The site in question on RraB, a ribonuclease E inhibitor from Pseudoalteromonas carrageenovora, poses a problem of mixed chemistry. It is mostly helical, with hydrophobic side chains lying among acids, bases and a histidine, so a binder has to cover the greasy parts without stranding the polar ones. Everything described here, structures and outcomes alike, is a prediction from a structural model, plausible but untested.

The target: MNPDLNSINNVFAKMDSNDWGISGDLKWGFFFFSSEKGYLDQIFLELKEHSYVVENIYQNENHEWILQVSKIEVLEPEKLYRRCLAFNQLAETYNAYFDGWDVGNSV

The starting nanobody: QVQLQESGGGLVQPGGSLRLSCAASGSSIRFYQMGWYRQAPGKQRELVAAISSSGSTNYADSVKGRFTISRDNAKNTVYLQMNSLKPEDTAVYYCTAFSLTYDETYWGQGTQVTVSS

A model of the two together, with the target as the first chain:
């Protein structure tokens, strides 16, 4: 993906205005895509060493494999931007692509 | 901060060889995944080779068997040995580093490789 710090800042501002508790731990989700499950399995093995949890590995209606991982942490807009850049390179290493993140309450 | 400087690019005939070097400064590369990307005119940037901190390697299919990535952590340097070069290998080659621990990515300025008869 091509992360945009201004867009991330706007999301954090909206979350703050809706009392998401952005200064505390939240459940951050990240999505990796590949034509082959085996590439996503390799990405998960790397991420497991960095305290990520697998939420799901599934195939969508277009026969594309999706790895959803999560981590409970405090993030700031700049750190999330840097995370997306690092995840782009991780994904490219294993013939996959990183596209998208989300956030939810940690409980 | 890591700063990356590529060297060793140039003009070579088809079938020739080049060795690219990437000197890192500012921090040790010991804990970083290192890699080489390339970008030809009018094309998207693509991964060429990657080497993990433990020495495991990955290559693009187009270069398997011809290119070899290596690292020398004592010299804080990464290498790309390019053999059996083809005109299709003509590109700017970039050294990169990333860390999942620190959420860090770094890129060099690039070095031109031109394969032409």

Numbering runs sequentially along each chain, with no antibody scheme. At the outset the binder's CDR3 does most of the work, reaching the target's His50 and the helix running from Arg82 to Thr93, while its CDR1 meets the target's Glu46. Each step edits the template, meaning the best design so far.

Carrying D103E+T105Q, the binder is predicted to attach far less firmly. In its CDR3, Asp103 had a salt bridge to the target's Arg83 and a backbone hydrogen bond to Arg82, while Thr105 lay against Leu85, Ala86 and Gln89. Both replacements are longer and may overfill the space, but the model finds no reliable pose, and the blame cannot be divided.

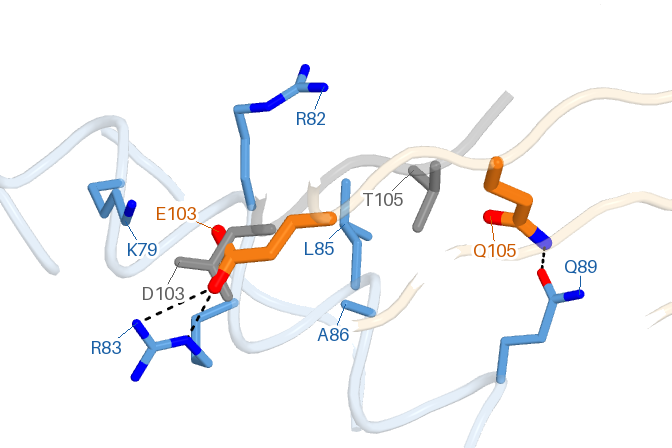
D103E+T105Q near the target's Arg82, Arg83 and Gln89, with old side chains in gray, new ones in orange and target residues in blue. The close-ups each come from a single predicted structure, whose polar contacts are dashed; the text follows the consensus of the predictions, so the two can differ.

Judged against the template, N58L confers much weaker predicted binding. The binder's Asn58, in CDR2, only grazes the target's Thr93 and Tyr94. Leucine removes its polar amide and leaves the docking uncertain, a larger effect than such light contact explains.

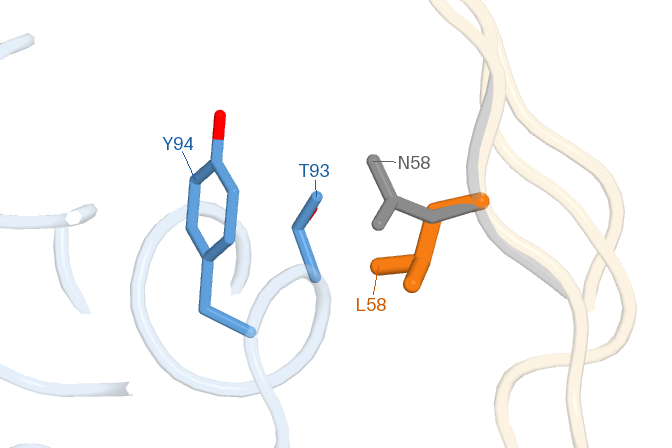
N58L laid onto the earlier pose, beside the target's Thr93 and Tyr94.

When it comes to Y102R, modelled binding gets far worse. Tyr102 in CDR3 merely brushes the target's Arg82, and the variant has no dependable pose. An added positive charge may be unwelcome near the target's Lys79, Arg82 and Arg83.

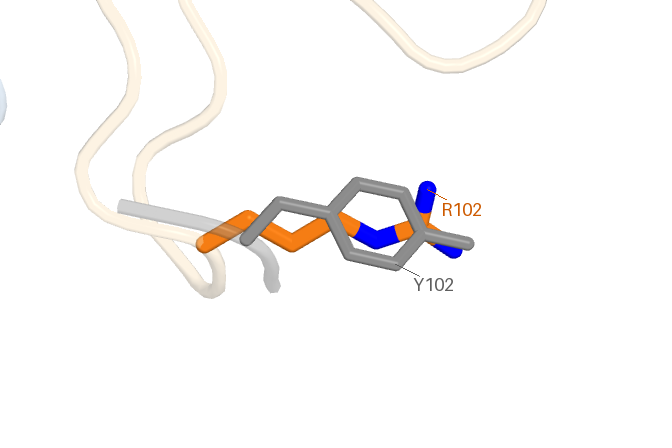
Y102R laid onto the earlier pose, with no target residue near enough to draw.

The short version for N58I: much weaker binding is expected. Like leucine, isoleucine leaves no convincing complex, which suggests that this CDR2 position beside the target's Thr93 and Tyr94 needs polarity more than a different hydrophobic shape.

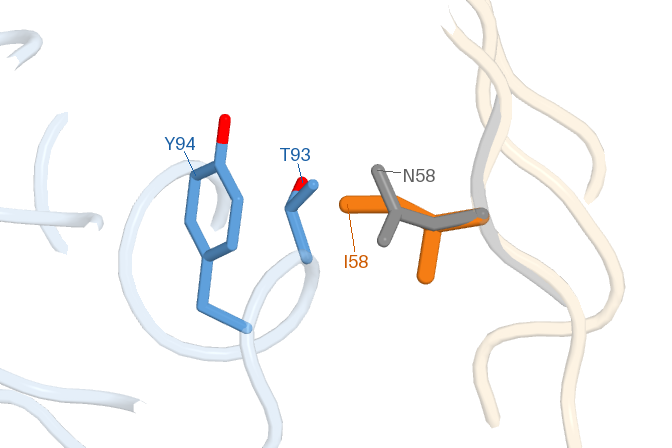
N58I laid onto the earlier pose, next to the target's Thr93 and Tyr94.

Following A50F, the complex shows severely impaired binding in the model. The binder's Ala50, in CDR2, just reaches the target's Thr93. With phenylalanine the pose is unresolved, perhaps because a ring needs more room than a methyl group leaves.

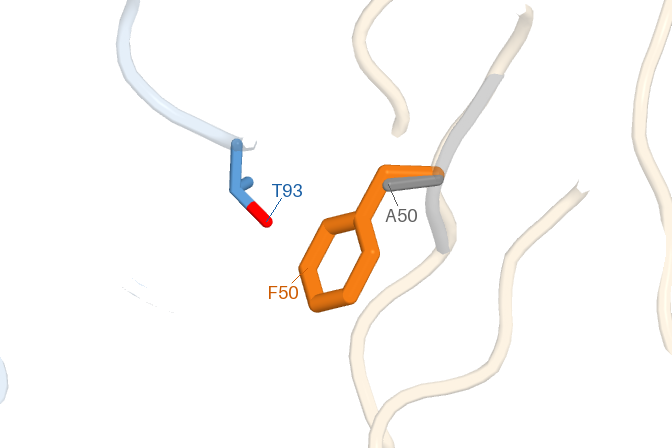
A50F laid onto the earlier pose, by the target's Thr93.

With T101D, the binder should attach more firmly, by the model's reckoning. Thr101 in CDR3 hydrogen-bonds to the target's His50, and aspartate keeps that bond, plausibly as a better partner for the imidazole. The binder's Asn58 also gains a hydrogen bond to the target's Thr93 backbone. This becomes the template.

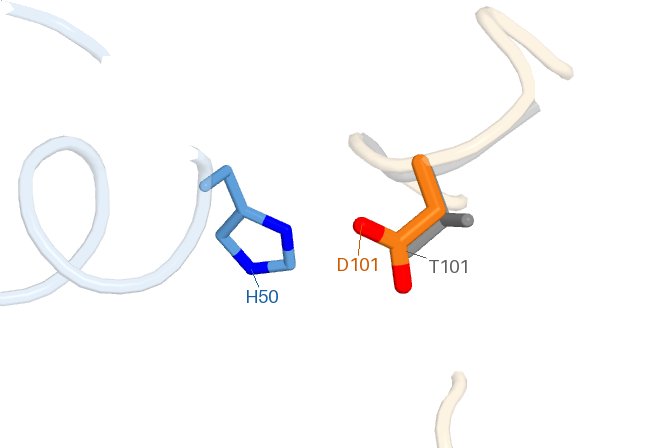
T101D and the target's His50.

Against that template, S52Y+D101E confers greatly diminished predicted binding. The binder's Ser52, in CDR2, scarcely meets the target's Tyr94, while Asp101 holds the bond to His50. No trustworthy pose remains, and either the bulky ring or the longer acid could be responsible.

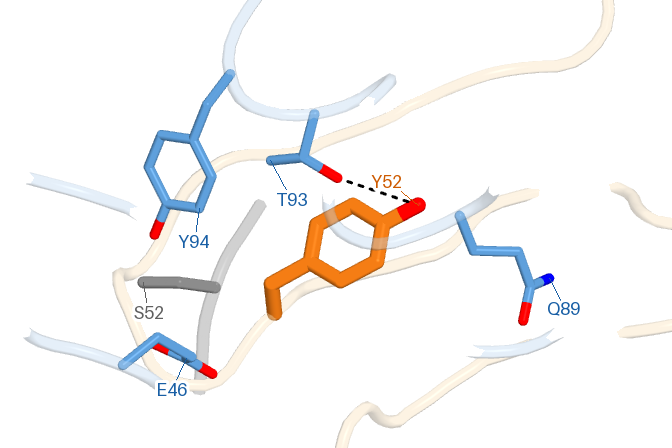
S52Y with the target's Glu46, Gln89, Thr93 and Tyr94.

Now, with Q33V, computed binding gets worse. In CDR1, Gln33's hydrogen bond to the target's Glu46 gives way to simple packing. The binder's Tyr37 trades its hydrogen bond to the target's Glu92 for one to Gln89, Thr96 loses its bond to Gln89, and Leu100 shifts from Leu90 to the target's Leu47. Although Phe98 newly reaches the target's Ala86, the rearrangement apparently does not repay the polar losses.

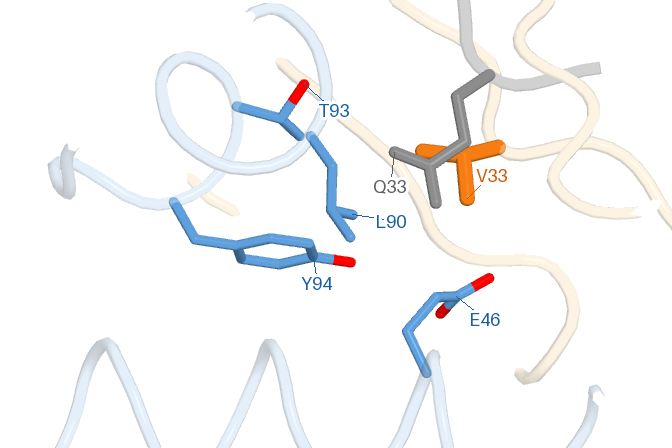
Q33V with the target's Glu46, Leu90, Thr93 and Tyr94.

For F98Q, the short version is a steep fall in predicted binding. Phe98 in CDR3 rests on the target's Gln89 and Leu90, and glutamine yields no credible pose. An amide is probably poor cover for this largely nonpolar patch.

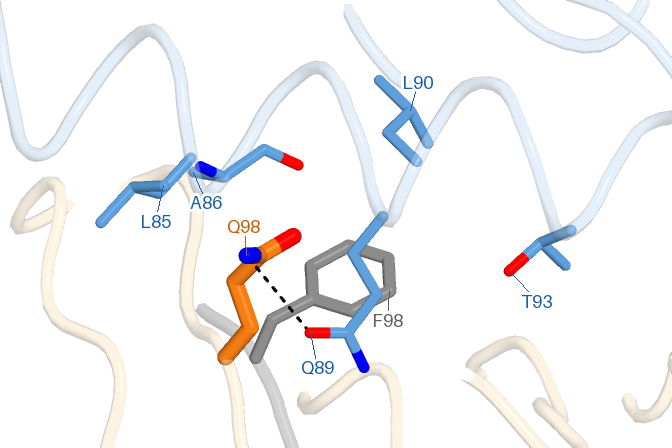
F98Q with the target's Ala86, Gln89 and Leu90.

Following Y102F+D103E, modelled binding is impaired. In CDR3, Phe102 loses the tyrosine's faint touch on the target's Arg82. Glu103 keeps the salt bridge to Arg83, but gives up the backbone bond and packing at Arg82 and rests on Ala86. The binder's Thr105 leaves the target's Leu85 and Ala86, and Thr96 loses its bond to Gln89, despite some new contacts elsewhere. The longer acid may displace the loop, though neither edit is isolated.

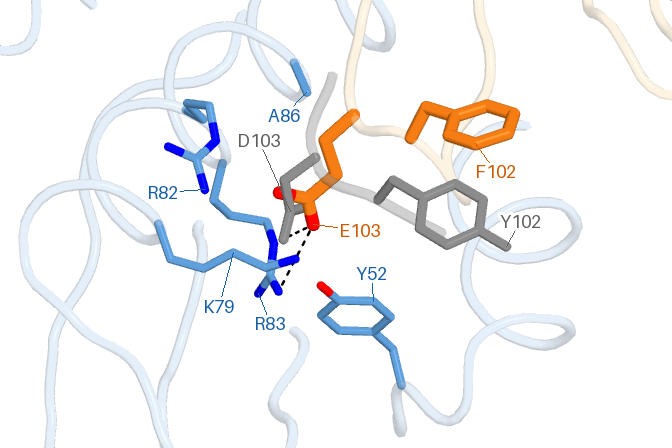
Y102F+D103E with the target's Lys79, Arg82, Arg83 and Ala86.

Carrying Q33V+F98L, the binder is expected to hold on more firmly. Its Val33 again packs against the target's Glu46, while Leu98 covers Ala86 as well as Gln89 and Leu90. The binder's Ser53 gains a hydrogen bond to Glu46, and Asp103 and Glu104 gain salt bridges to the target's Lys79 and Arg82 respectively. Thr96's bond to Gln89, Asp103's backbone bond to Arg82 and Thr105's packing on Leu85 are lost. Since Q33V alone was unfavorable, the benefit seems to come from F98L or from the pairing, perhaps because smaller side chains let the surfaces settle together. Both edits enter the template.

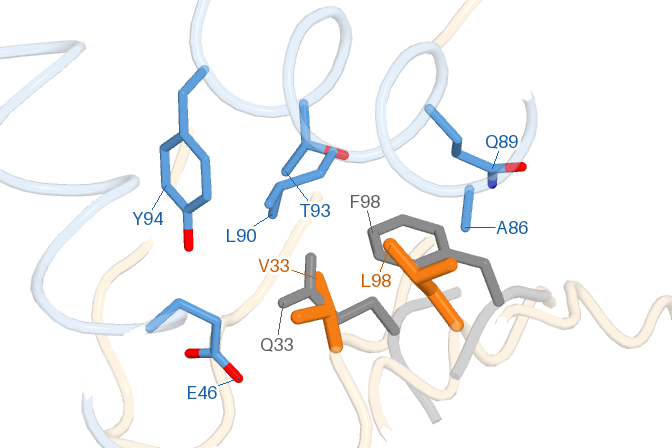
Q33V+F98L with the target's Glu46, Ala86, Gln89 and Leu90.

Compared with this template, L98W confers far poorer predicted binding. Leucine fits against the target's Ala86, Gln89 and Leu90, whereas tryptophan cannot be placed with confidence. Taken with the glutamine result, this points to a hydrophobic slot of limited size.

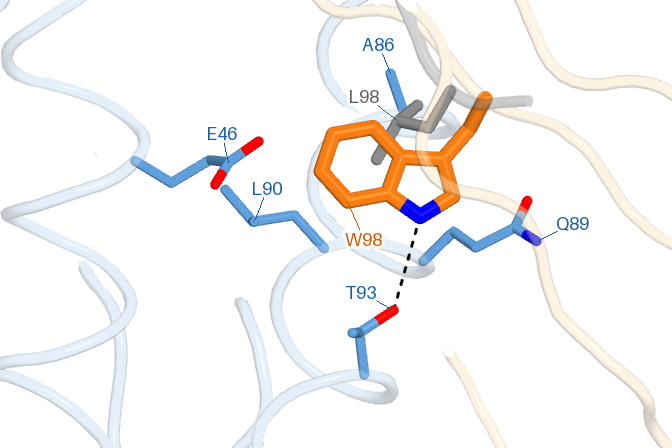
L98W with the target's Ala86, Gln89 and Leu90.

As for F31M+D103S, binding gets worse in the model. In CDR1, Met31 packs on the target's His50, which Phe31 only skimmed. Ser103 hydrogen-bonds to the target's Arg83 but cannot replace aspartate's salt bridges to Lys79 and Arg83, and the binder's Tyr37 loses its bond to Glu92. The missing charge is the likelier cause, though the edits come together.

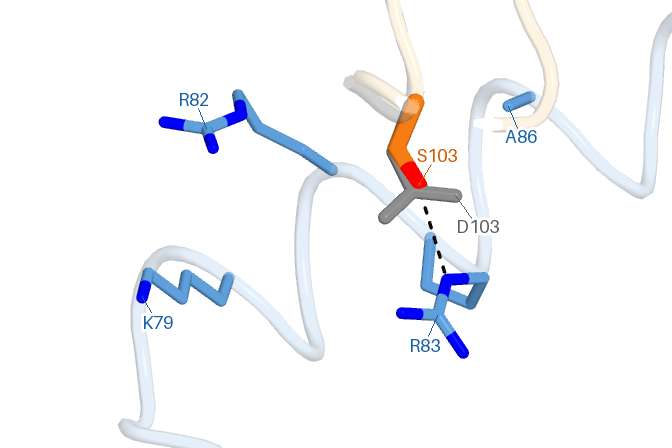
D103S with the target's Lys79, Arg82, Arg83 and Ala86.

In short, D101P likely means much worse binding. Asp101 in this template hydrogen-bonds to the target's His50 and, through the backbone, to Lys79; proline only leans on His50. The binder's Leu100 also loses the target's Leu90, and Thr105 its bond to Gln89, as though the rigid ring distorts CDR3.

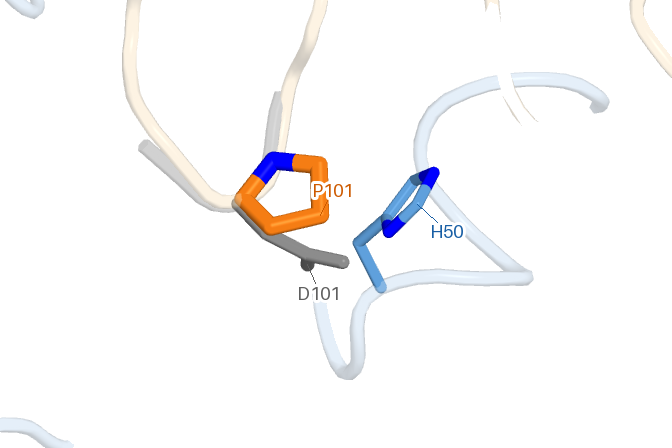
D101P and the target's His50.

After A50Y, the complex shows weaker predicted binding. The binder's Ala50 now packs on the target's Thr93; tyrosine extends that contact to Glu92, while the framework's Tyr37 loses its hydrogen bond to Glu92. As with phenylalanine, crowding is a reasonable guess.

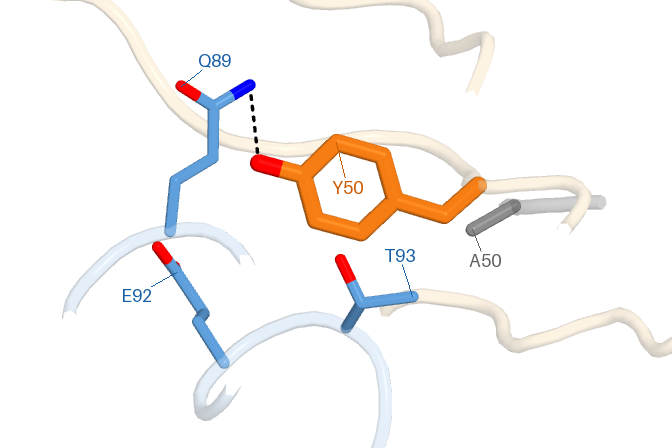
A50Y with the target's Gln89, Glu92 and Thr93.

Carrying A50P, the binder is predicted to attach about as firmly as the template, which stays in place. Compact proline packs on the target's Thr93 as alanine does. The binder's Tyr37 again loses its bond to Glu92, so that loss alone probably does not explain the tyrosine result.

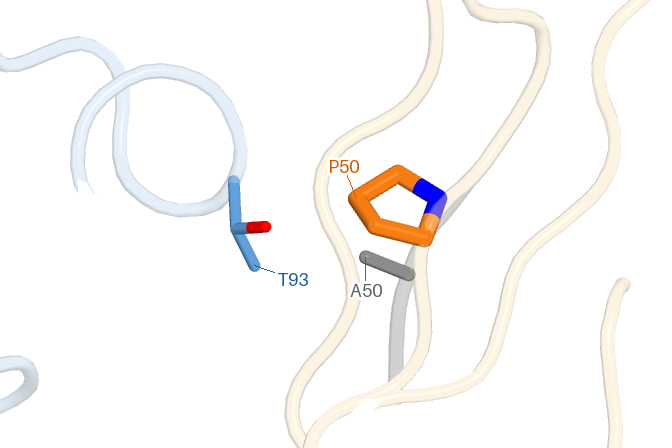
A50P and the target's Thr93.

Judged against the template, T96R+L100Y confers sharply reduced modelled binding. In CDR3, Thr96 hardly reaches the target's Gln89, but Leu100 nestles among the target's Glu46, Leu47, His50, Phe87 and Leu90. No clear pose survives. Tyrosine may overfill that hollow, although the long, charged arginine could equally be at fault.

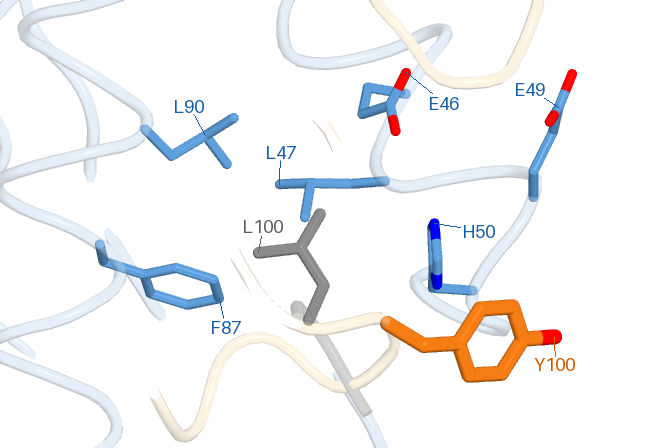
L100Y with the target's Glu46, Leu47, His50, Phe87 and Leu90.

When it comes to D103T, predicted binding gets much worse. Aspartate's salt bridges to the target's Lys79 and Arg83 vanish, along with its packing on Arg82 and Arg83, leaving threonine touching only Lys79. The binder's Leu100 also loses the target's Phe87. This single edit is the clearest argument for an acid facing the basic cluster.

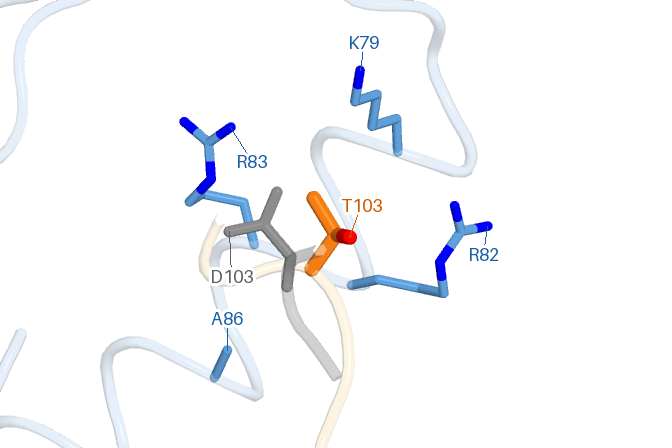
D103T with the target's Lys79, Arg82, Arg83 and Ala86.

The short version for Y32M: likely better binding. Neither residue at this CDR1 position touches the target steadily, so the effect is presumably indirect, through the loop's shape. The binder's Phe31 gains a backbone hydrogen bond to the target's His50, Tyr37 bonds to Gln89, and Asn58 packs on Tyr94, while Ala50's packing on Thr93 and Thr105's bond to Gln89 go. The edit is kept.

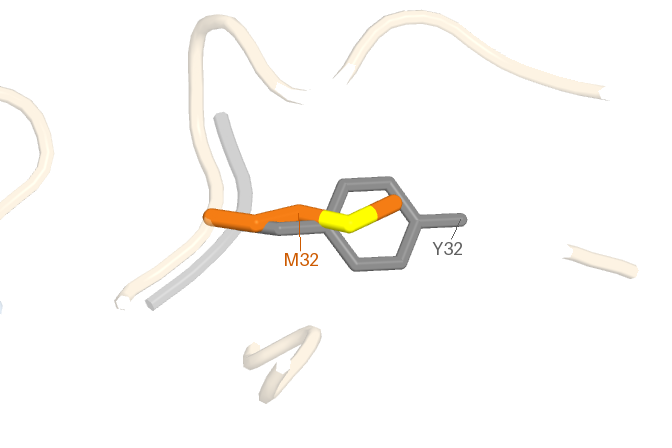
Y32M, with no target residue close enough to be drawn.

The best design therefore carries Y32M+Q33V+F98L+T101D. It has a confidently modelled interface and is predicted to bind far better than the starting nanobody.

Its sequence: QVQLQESGGGLVQPGGSLRLSCAASGSSIRFMVMGWYRQAPGKQRELVAAISSSGSTNYADSVKGRFTISRDNAKNTVYLQMNSLKPEDTAVYYCTALSLDYDETYWGQGTQVTVSS

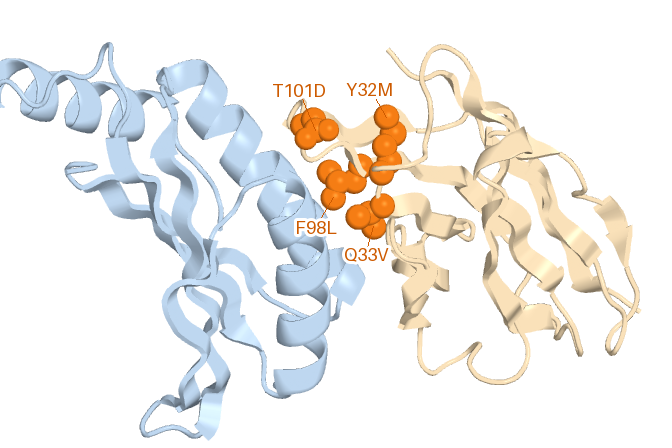
The whole final complex, with the target pale blue, the binder pale orange and side chains that differ from the start as orange spheres.

For this target, the predictions favor a moderately sized hydrophobic core with polar anchors around it. In CDR3, that means leucine at 98 over the target's Ala86, Gln89 and Leu90, and leucine at 100 between His50, Phe87 and Leu90. Aspartate is preferred at binder position 101, facing the target's His50, and at 103, facing Arg83, with the binder's Glu104 pairing with Arg82. In CDR1, they favor methionine at 32, and valine at 33 only alongside Leu98. Around the rim, the binder's Ser53 bonds to the target's Glu46 and Glu49, Tyr37 to Gln89 and Glu92, and Asn58 to the Thr93 backbone. The predictions weigh against aromatic rings at binder position 50, aliphatic residues at 58, glutamine or tryptophan at 98, proline at 101, arginine at 102 and losing the charge at 103. Lengthening either aspartate to glutamate also looks unpromising, though that was only tried alongside other edits.